A nanobody against a Lachnospiraceae YbjN domain-containing protein

Target, the YbjN domain-containing protein (possibly a single domain of it): MFTRKEDRLLKTLNDFYDYVTSQGIDKNAIYEETGEGFAVVSFPERGEKDCIYNIAIVFYENDNDVEIYVRKPIKDFDELTLLRKLNSLNCEYTDVTFLVDENMLTVKSHLLSQGKLENVLIKMVSDVQLAQTEFIKI

Starting nanobody, numbered sequentially along the chain: QVQLVESGGGLVQAGGSLRLSCAASGISFSSVDAAWYRQDPGKQRALVARITFFGTTYYDDSVKGRFTISRDNAKNTVHLQMNSLKPEDTAVYYCNAFDYDSEQDYWGQGTQVTVSS

This is the structural model for those sequences.
């Protein structure tokens, strides 16, 4: 008996959608993209002050690492001032990375080992709360 | 067309409980955010509780630990369980749905909650 990497990624996606279905969430409201050795699910999250974030969860085939991105658009910023602020945040918080790319403020985290879906969802909620706390100030 | 219909408001003594319900038609809570807002005279509506379509909940600090928002997608309803009510919880409460695709808010008619000492 052998296990293929593609079968493991499909199982991880199925576990995610089983959770979605168990919560009564319309899976058609979730964007999915698959590529070589990874899958992405993404969806919007409206937080405080009606700020809309994009949440993306990247499931990797190898080692079942997971990345979480919480992103919000930003316009009309002074790049040096913003980068200094993000560097300061990265000195303060050690379990996430703050960045800006293509005019998107981002909180990024990485779960290094295959975690249970429950742990991924807990981290996602924490990352959203952190983005709300820090990006509303910018 | 989208309709949100609130029920469960009324008069209750301080320390009591109420359960607000919101039934939706023309829109499904399985794919939109749901929320309860309150409005005091002369003020803008303020968020009390939100449950996003993915299930994340947000609460105003004044109601944390006392109020619980929940969703029943099979019945297409959203609820606000209001426990340990205080006179300052007296307000008109509005059900809200937010559709990310259209970026539109939909509102119910409001239901009065009155908490007496």
């Amino acid at each position: 008996m052998f296990t293929r990497k593609e079968d493991r990624l499909l199982k991880t996606l199925n576990d995610f959608y089983d959770y979605v279905t168990s919560q009564g969430i319309d899976k058609n409201a979730i964007y999915e993209e698959t590529g070589e050795g990874f899958a992405v699910v993404s969806f919007p999250e409206r937080g405080e002050k009606d700020c809309i974030y994009n949440i993306a969860i990247v499931f990797y085939e190898n080692d079942n690492d997971v990345e979480i991105y919480v992103r919000k658009p930003i316009k009309d910023f002074d790049e040096l001032t913003l980068l200094r602020k993000l560097n300061s945040l990265n000195c303060e918080y050690t379990d996430v990375t703050f960045l800006v790319d293509e005019n998107m403020l981002t909180v990024k985290s990485h779960l290094l080992s295959q975690g249970k879906l429950e742990n991924v969802l807990i981290k996602m909620v924490s990352d959203v709360q952190l983005a709300q706390t820090e990006f509303i100030k910018i | 067309q989208v309709q949100l219909v609130e029920s469960g408001g009324g008069l209750v003594q301080a320390g009591g409980s109420l359960r607000l319900s919101c039934a939706a038609s023309g829109i499904s809570f399985s794919s939109v955010d749901a929320a309860w807002y309150r409005q005091d005279p002369g003020k803008q509506r303020a968020l009390v509780a939100r449950i996003t379509f993915f299930g994340t909940t947000y609460y105003d600090d004044s109601v944390k630990g006392r109020f619980t928002i929940s969703r029943d997608n099979a019945k297409n309803t959203v609820h606000l369980q209001m426990n340990s009510l205080k006179p300052e919880d007296t307000a008109v409460y509005y059900c809200n749905a937010f559709d990310y695709d259209s970026e539109q808010d939909y509102w119910g008619q409001g239901t009065q909650v009155t908490v007496s000492s």

All structures here were computed, and every change in binding reflects a model's rating of the predicted interface, not a measurement.

1. F53L, in CDR2, was predicted to weaken binding greatly. The binder's Phe53 had rested against target Ile25, Ala29, Phe43 and Pro44, whereas leucine reached only Ile25. In this setting the smaller side chain probably left a hydrophobic patch underfilled. The starting design remained the parent sequence.

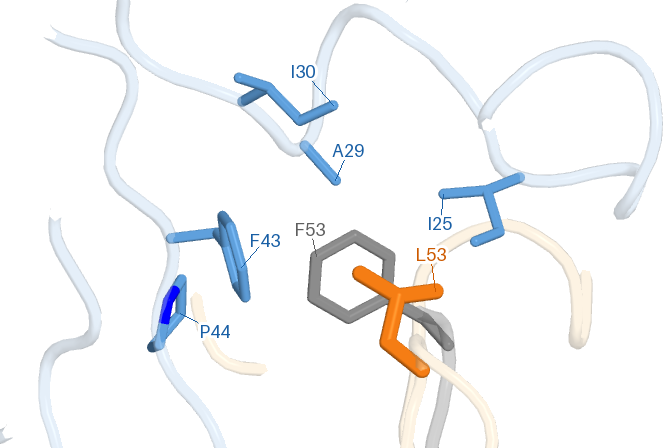
F53L beside target Ile25, Ala29, Phe43 and Pro44, with the old side chain gray, the new one orange and target residues blue. In every panel, a dashed line is a polar contact in that particular model; the description keeps to bonds found in a majority of the models.

2. Y100F, in CDR3, was predicted to be deleterious. The ring still lay against target Pro44, Glu45, Arg46 and Ile52, but without its hydroxyl it lost a hydrogen bond to the Arg46 backbone. Binder Thr52 and Thr56 also lost their bonds to target Glu45, although new bonds formed elsewhere. A wholly nonpolar ring may suit this partly polar site poorly.

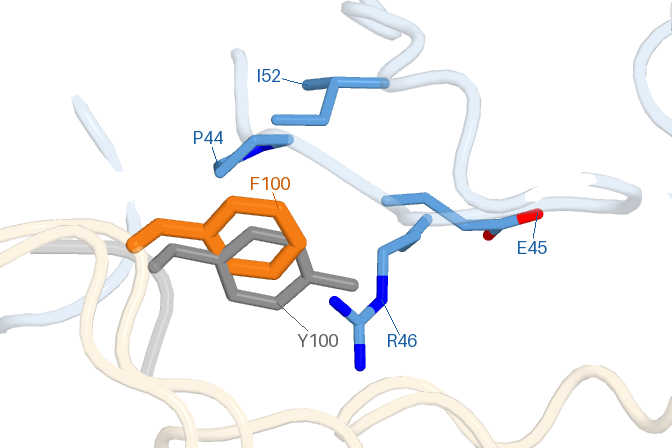
Y100F with target Pro44, Glu45, Arg46 and Ile52.

3. R50H + T52H + Y58L + N96R was far inferior by the score, and the model could not place the binder reliably. In the parent sequence, CDR2 Arg50 had formed a salt bridge with target Asp50, while Thr52 and Tyr58 hydrogen-bonded to target Glu45. Asn96, in CDR3, had no consistent contact. Several polar links were disturbed at once, so no single mutation could be blamed.

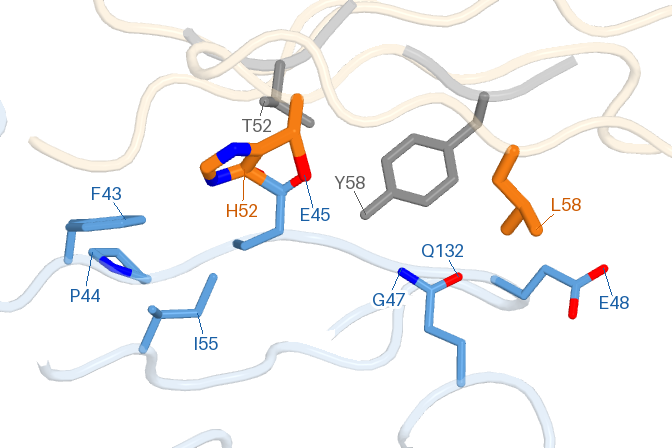
Y58L and T52H near target Glu45, Gly47, Glu48 and Gln132.

4. With R50P + T56N, the modelled interface deteriorated sharply. Asn56 in CDR2 kept threonine's hydrogen bond and packing with target Glu45. Pro50, however, reproduced nothing of the arginine's salt bridge to target Asp50, bond to the Gly47 backbone or packing on Arg46. That loss was the likelier cause, and proline may also have strained the binder's strand.

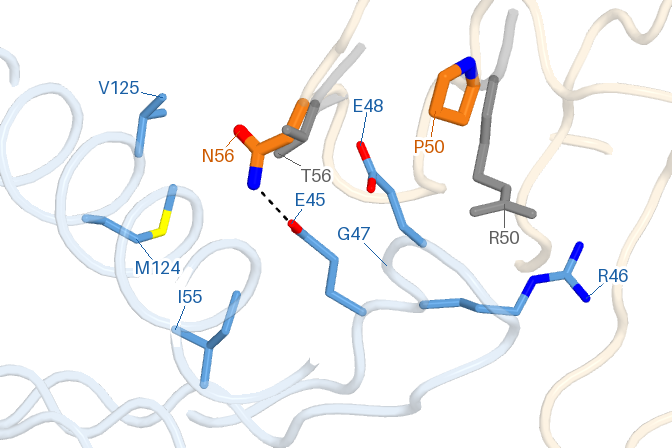
T56N and R50P near target Glu45, Arg46, Gly47 and Glu48.

5. T52K + T56Y + Y58L + D105Q was predicted to be strongly deleterious and gave no dependable pose. It replaced all three CDR2 side chains that had hydrogen-bonded to target Glu45, as well as the CDR3 aspartate paired with target Arg46. Lysine and tyrosine may have been too bulky for the threonine sites, but the effects could not be separated.

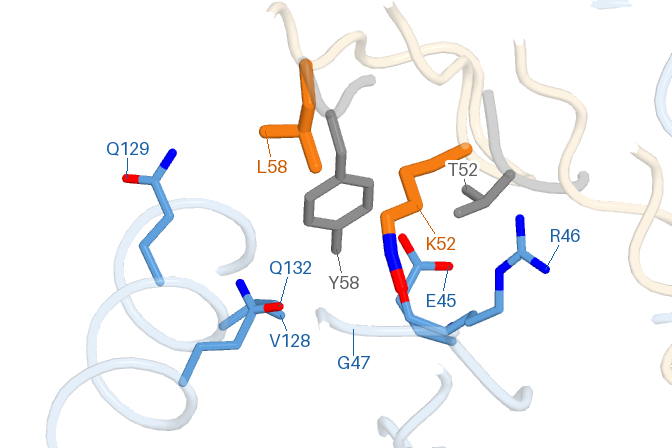
T52K and Y58L near target Glu45, Gly47, Val128 and Gln132.

6. F53S was predicted to weaken binding severely, and the binder's placement became uncertain. A small, polar serine presumably could not replace the phenyl ring against the nonpolar surface of target Ile25, Ala29, Phe43 and Pro44.

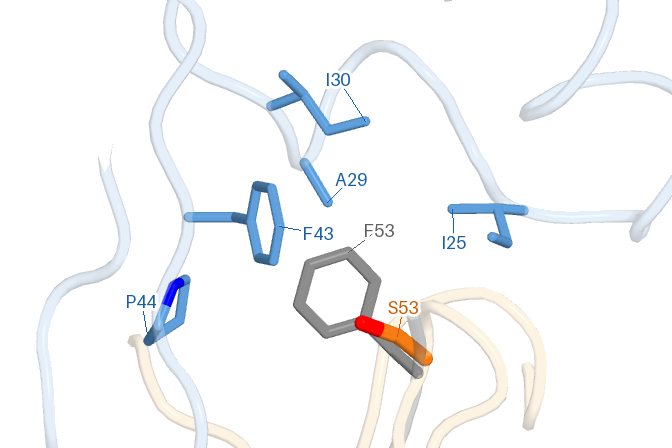
F53S laid onto the parent sequence's pose, with target Ile25, Ala29, Phe43 and Pro44.

7. S31T, in CDR1, was inferior by the score. Threonine kept serine's contact with target Asp26 and added one with Ala29, so the contacts did not explain the decline. A branched side chain may fit awkwardly here.

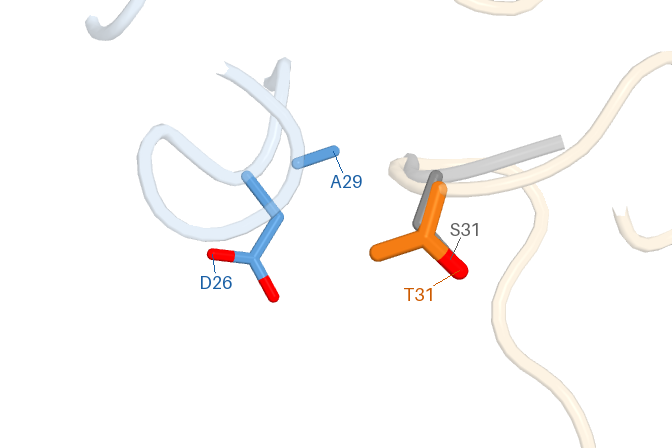
S31T beside target Asp26 and Ala29.

8. Y58L on its own was predicted to be beneficial. The binder's tyrosine had hydrogen-bonded to target Glu45 and touched Gly47 and Gln132, whereas leucine settled against Glu48. Binder Asp105 also lost its salt bridge to target Arg46. The contacts offered no clear reason for the gain, but the tyrosine's hydrogen bond appeared dispensable. This design became the parent sequence.

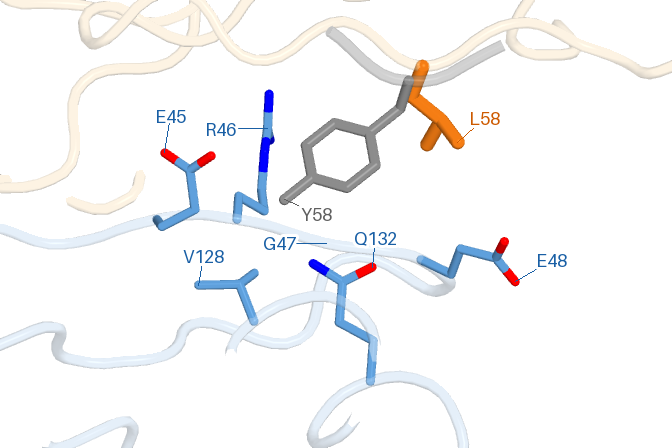
Y58L with target Glu45, Gly47, Glu48 and Gln132.

9. With S31A + Y100H, the modelled interface improved. Binder Ala31 still touched target Asp26, and His100 kept the packing on target Pro44, Glu45, Arg46 and Ile52 without tyrosine's hydrogen bond. Binder Asp33 traded a salt bridge with Arg46 for a bond to its backbone, and framework Tyr37 bonded to target Asp50. Y100F had shown similar bonding changes yet fared worse, so histidine's polarity or the alanine may have made the difference. Both mutations were carried forward.

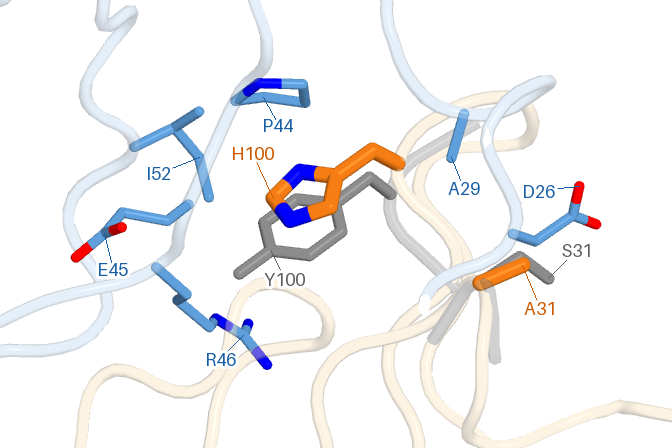
Y100H and S31A with target Asp26, Pro44, Glu45, Arg46 and Ile52.

10. T52M + F98H was far inferior by the score, with no well-defined binding mode. Binder Thr52 had sat against target Glu45, and CDR3 Phe98 against target Arg46 and Ile52. Methionine may have crowded the first site, or the smaller, more polar histidine may have covered the second poorly.

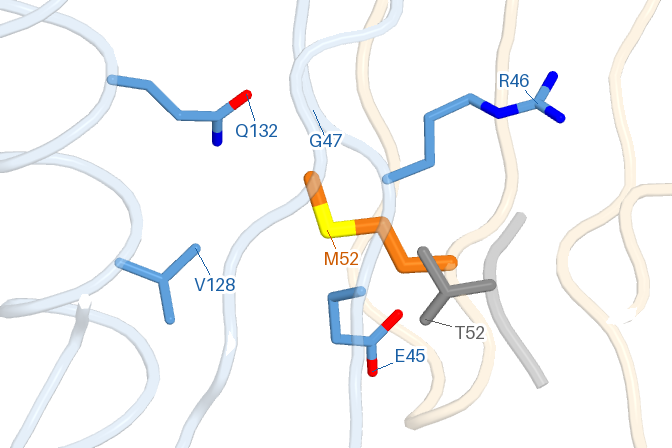
T52M near target Glu45, Arg46 and Gly47.

11. T52V + F54L + H100Y + D101S was predicted to weaken binding greatly, and the model found no convincing complex. CDR2 Phe54 had been lodged among target Phe16, Tyr19, Ile25, Ile30, Phe43, Leu121 and Met124, so shrinking it was a plausible cause. The design also removed binder Asp101's hydrogen bond to target Tyr31 and altered both Thr52 and His100 beside target Glu45, leaving the cause unresolved.

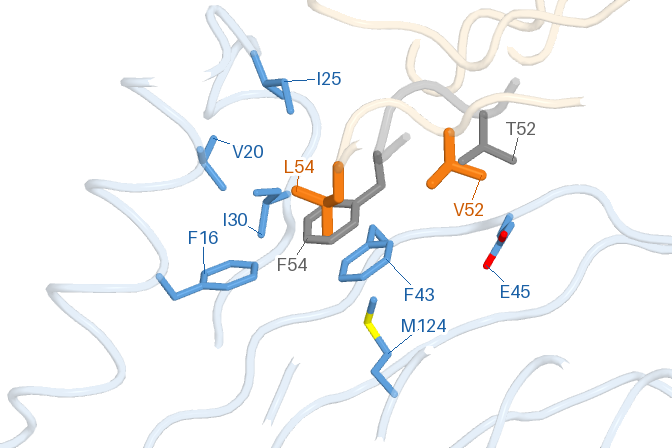
F54L and T52V with target Phe16, Ile25, Phe43, Glu45 and Met124.

12. A31W + D33H, both in CDR1, was predicted to be highly deleterious and left the pose undetermined. Tryptophan was probably too large for the place where alanine met target Asp26. Histidine also displaced the aspartate that had bonded to the target's Arg46 backbone, removing a negative charge near that arginine. Either change could have been responsible.

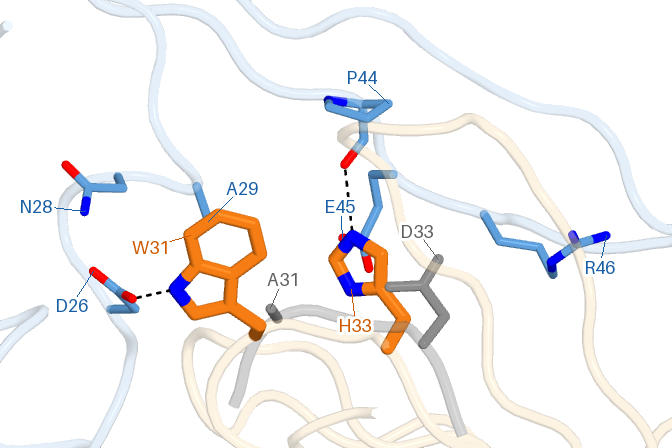
D33H and A31W near target Asp26, Ala29, Glu45 and Arg46.

13. With R50K, the modelled interface deteriorated drastically, and no reliable pose remained. Lysine preserved the charge, so charge alone seemed insufficient. The binder's arginine had paired with target Asp50, bonded to the Gly47 backbone and lain against Arg46 despite their like charges. Its flat guanidinium, with several hydrogen-bond donors, can probably do these jobs together in a way that lysine's amine cannot.

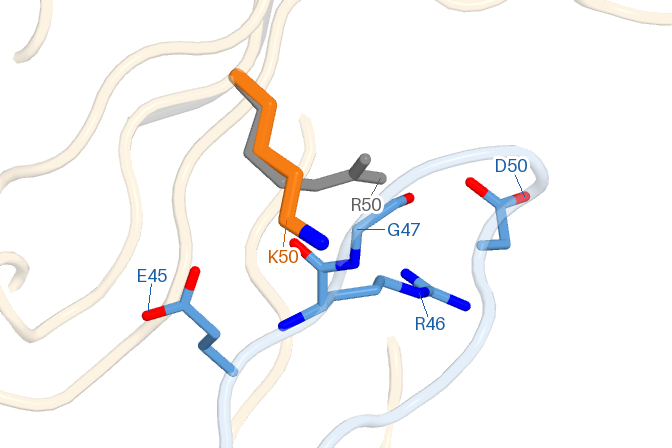
R50K laid onto the parent sequence's pose, with target Arg46, Gly47 and Asp50.

14. T52S + H100Y was far inferior by the score. Binder Ser52 hydrogen-bonded to target Glu45 in place of threonine's packing, and Tyr100 regained its bond to the target's Arg46 backbone. Meanwhile, binder Asp33 reverted from that backbone to a salt bridge with the side chain, Tyr37 lost target Asp50, and Phe54 lost target Ile30. The new bonds may not have repaid this rearrangement, though the contacts hardly accounted for so large a drop.

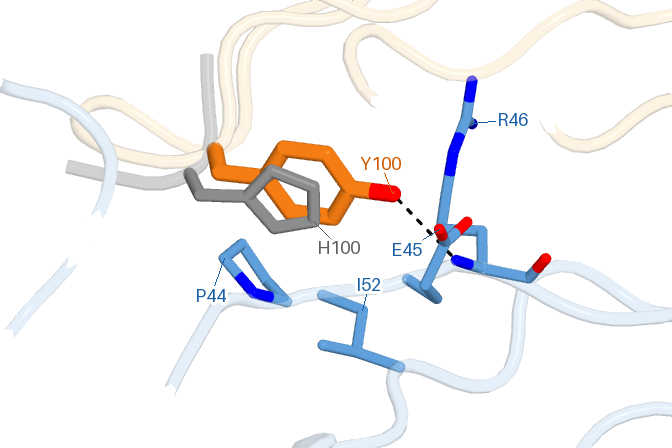
H100Y with target Pro44, Glu45, Arg46 and Ile52.

15. S30W + L58N was predicted to weaken binding greatly, and the binder had no settled position. CDR1 Ser30 had nestled against target Ile25 and Asp26, making a main-chain hydrogen bond with the latter, and tryptophan could have obstructed that close approach. Asparagine also put a polar group where binder Leu58 had rested on target Gly47 and Glu48.

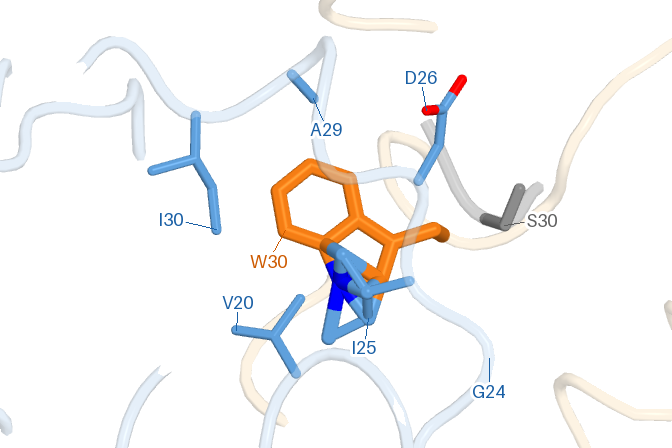
S30W beside target Gly24, Ile25, Asp26 and Ala29.

16. F53L, now made in the updated parent sequence, was predicted to be strongly deleterious. Leucine again kept target Ile25 but lost Ala29, Phe43 and Pro44. Binder Phe54 exchanged a contact with target Tyr19 for one with Val20, and Thr56 lost its bond to target Glu45. With the rest of CDR2 unchanged, apparently nothing made up for the missing ring.

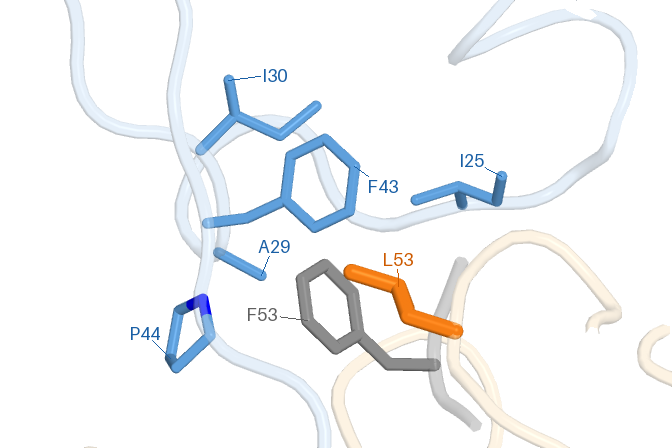
F53L with target Ile25, Ala29, Phe43 and Pro44.

17. S30G + T52G + F53L + F98Y was predicted to strengthen binding. Binder Gly30 kept the main-chain bond to target Asp26, and Tyr98 retained target Arg46 but not Ile52. Gly52 only grazed target Glu45, as Leu53 did Ile25 and Ala29. However, binder Phe54 gained target Val20, and Thr56 reached Val125 and Val128. The glycines may have let CDR2 settle against that target helix, offsetting the otherwise costly F53L, but no mutation could be credited individually. All four entered the parent sequence.

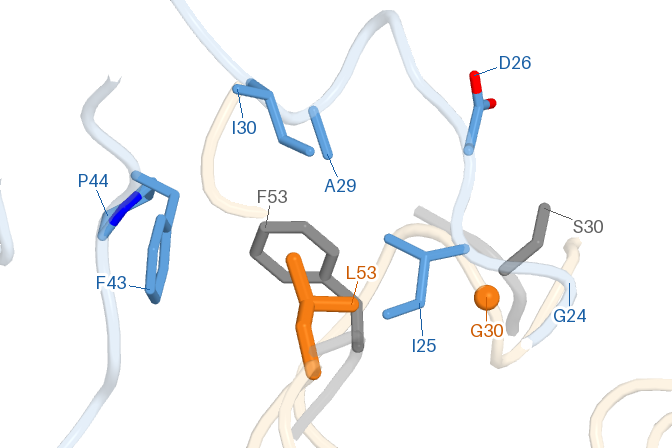
F53L and S30G with target Ile25, Asp26, Ala29 and Phe43.

18. A31S + F54L was inferior by the score. Binder Ser31 touched target Asp26 just as alanine had. Leu54 kept target Ile25 and Phe43 but lost Phe16, Tyr19, Val20, Ile30 and Met124, while Leu53 gained firmer contact with Ala29. A poorly filled hydrophobic pocket was the likelier explanation, although F54L was never tested alone.

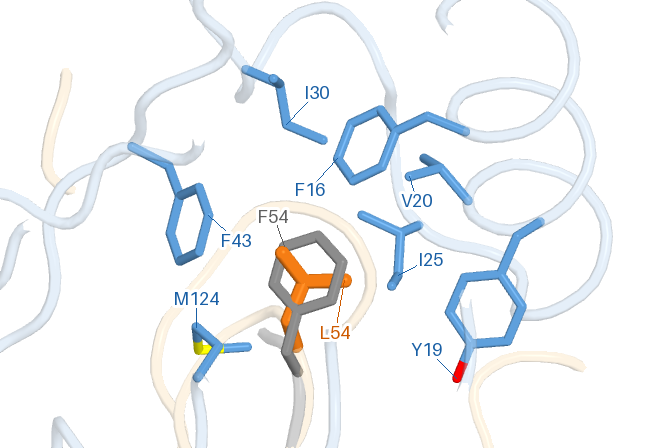
F54L among target Phe16, Tyr19, Val20, Ile25, Ile30, Phe43 and Met124.

Design 17 was the best overall, with a confidently modelled interface and predicted binding far better than the start. It carried S30G + S31A + T52G + F53L + Y58L + F98Y + Y100H.

Final sequence: QVQLVESGGGLVQAGGSLRLSCAASGISFGAVDAAWYRQDPGKQRALVARIGLFGTTLYDDSVKGRFTISRDNAKNTVHLQMNSLKPEDTAVYYCNAYDHDSEQDYWGQGTQVTVSS

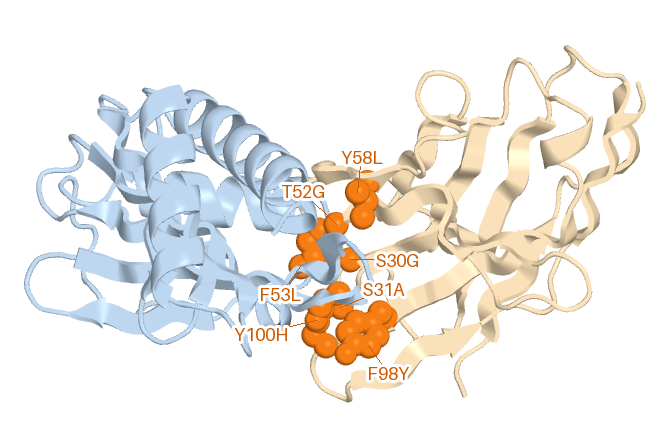
The final complex, with the target pale blue, the binder pale orange and side chains that differ from the start shown as orange spheres.

The predictions favored a binder with two main anchors. One was Phe54, whose aromatic ring filled the target's hydrophobic pocket around Phe16, Tyr19, Val20, Ile25, Phe43 and Met124. The other was Arg50, which engaged target Arg46, Gly47 and Asp50, and for which even lysine was no substitute. Around that same target strand, the best model placed a polar ring at binder position 100 and an aromatic ring at 98, with Asp33, Tyr37, Thr56, Asp101 and Asp105 supplying polar links. Leucine was preferred to tyrosine at 58, beside target Gly47 and Glu48.

Small residues were favored at binder positions 30 and 31, where the main chain met target Asp26, and at 52, beside target Glu45. Every design with a bulky residue at one of these sites fared badly, though always alongside other mutations. The predictions also argued against replacing Arg50, shrinking Phe54, or putting threonine at 31 or phenylalanine at 100. Position 53 depended on context: it needed its phenyl ring except when leucine arrived together with Gly30, Gly52 and Tyr98.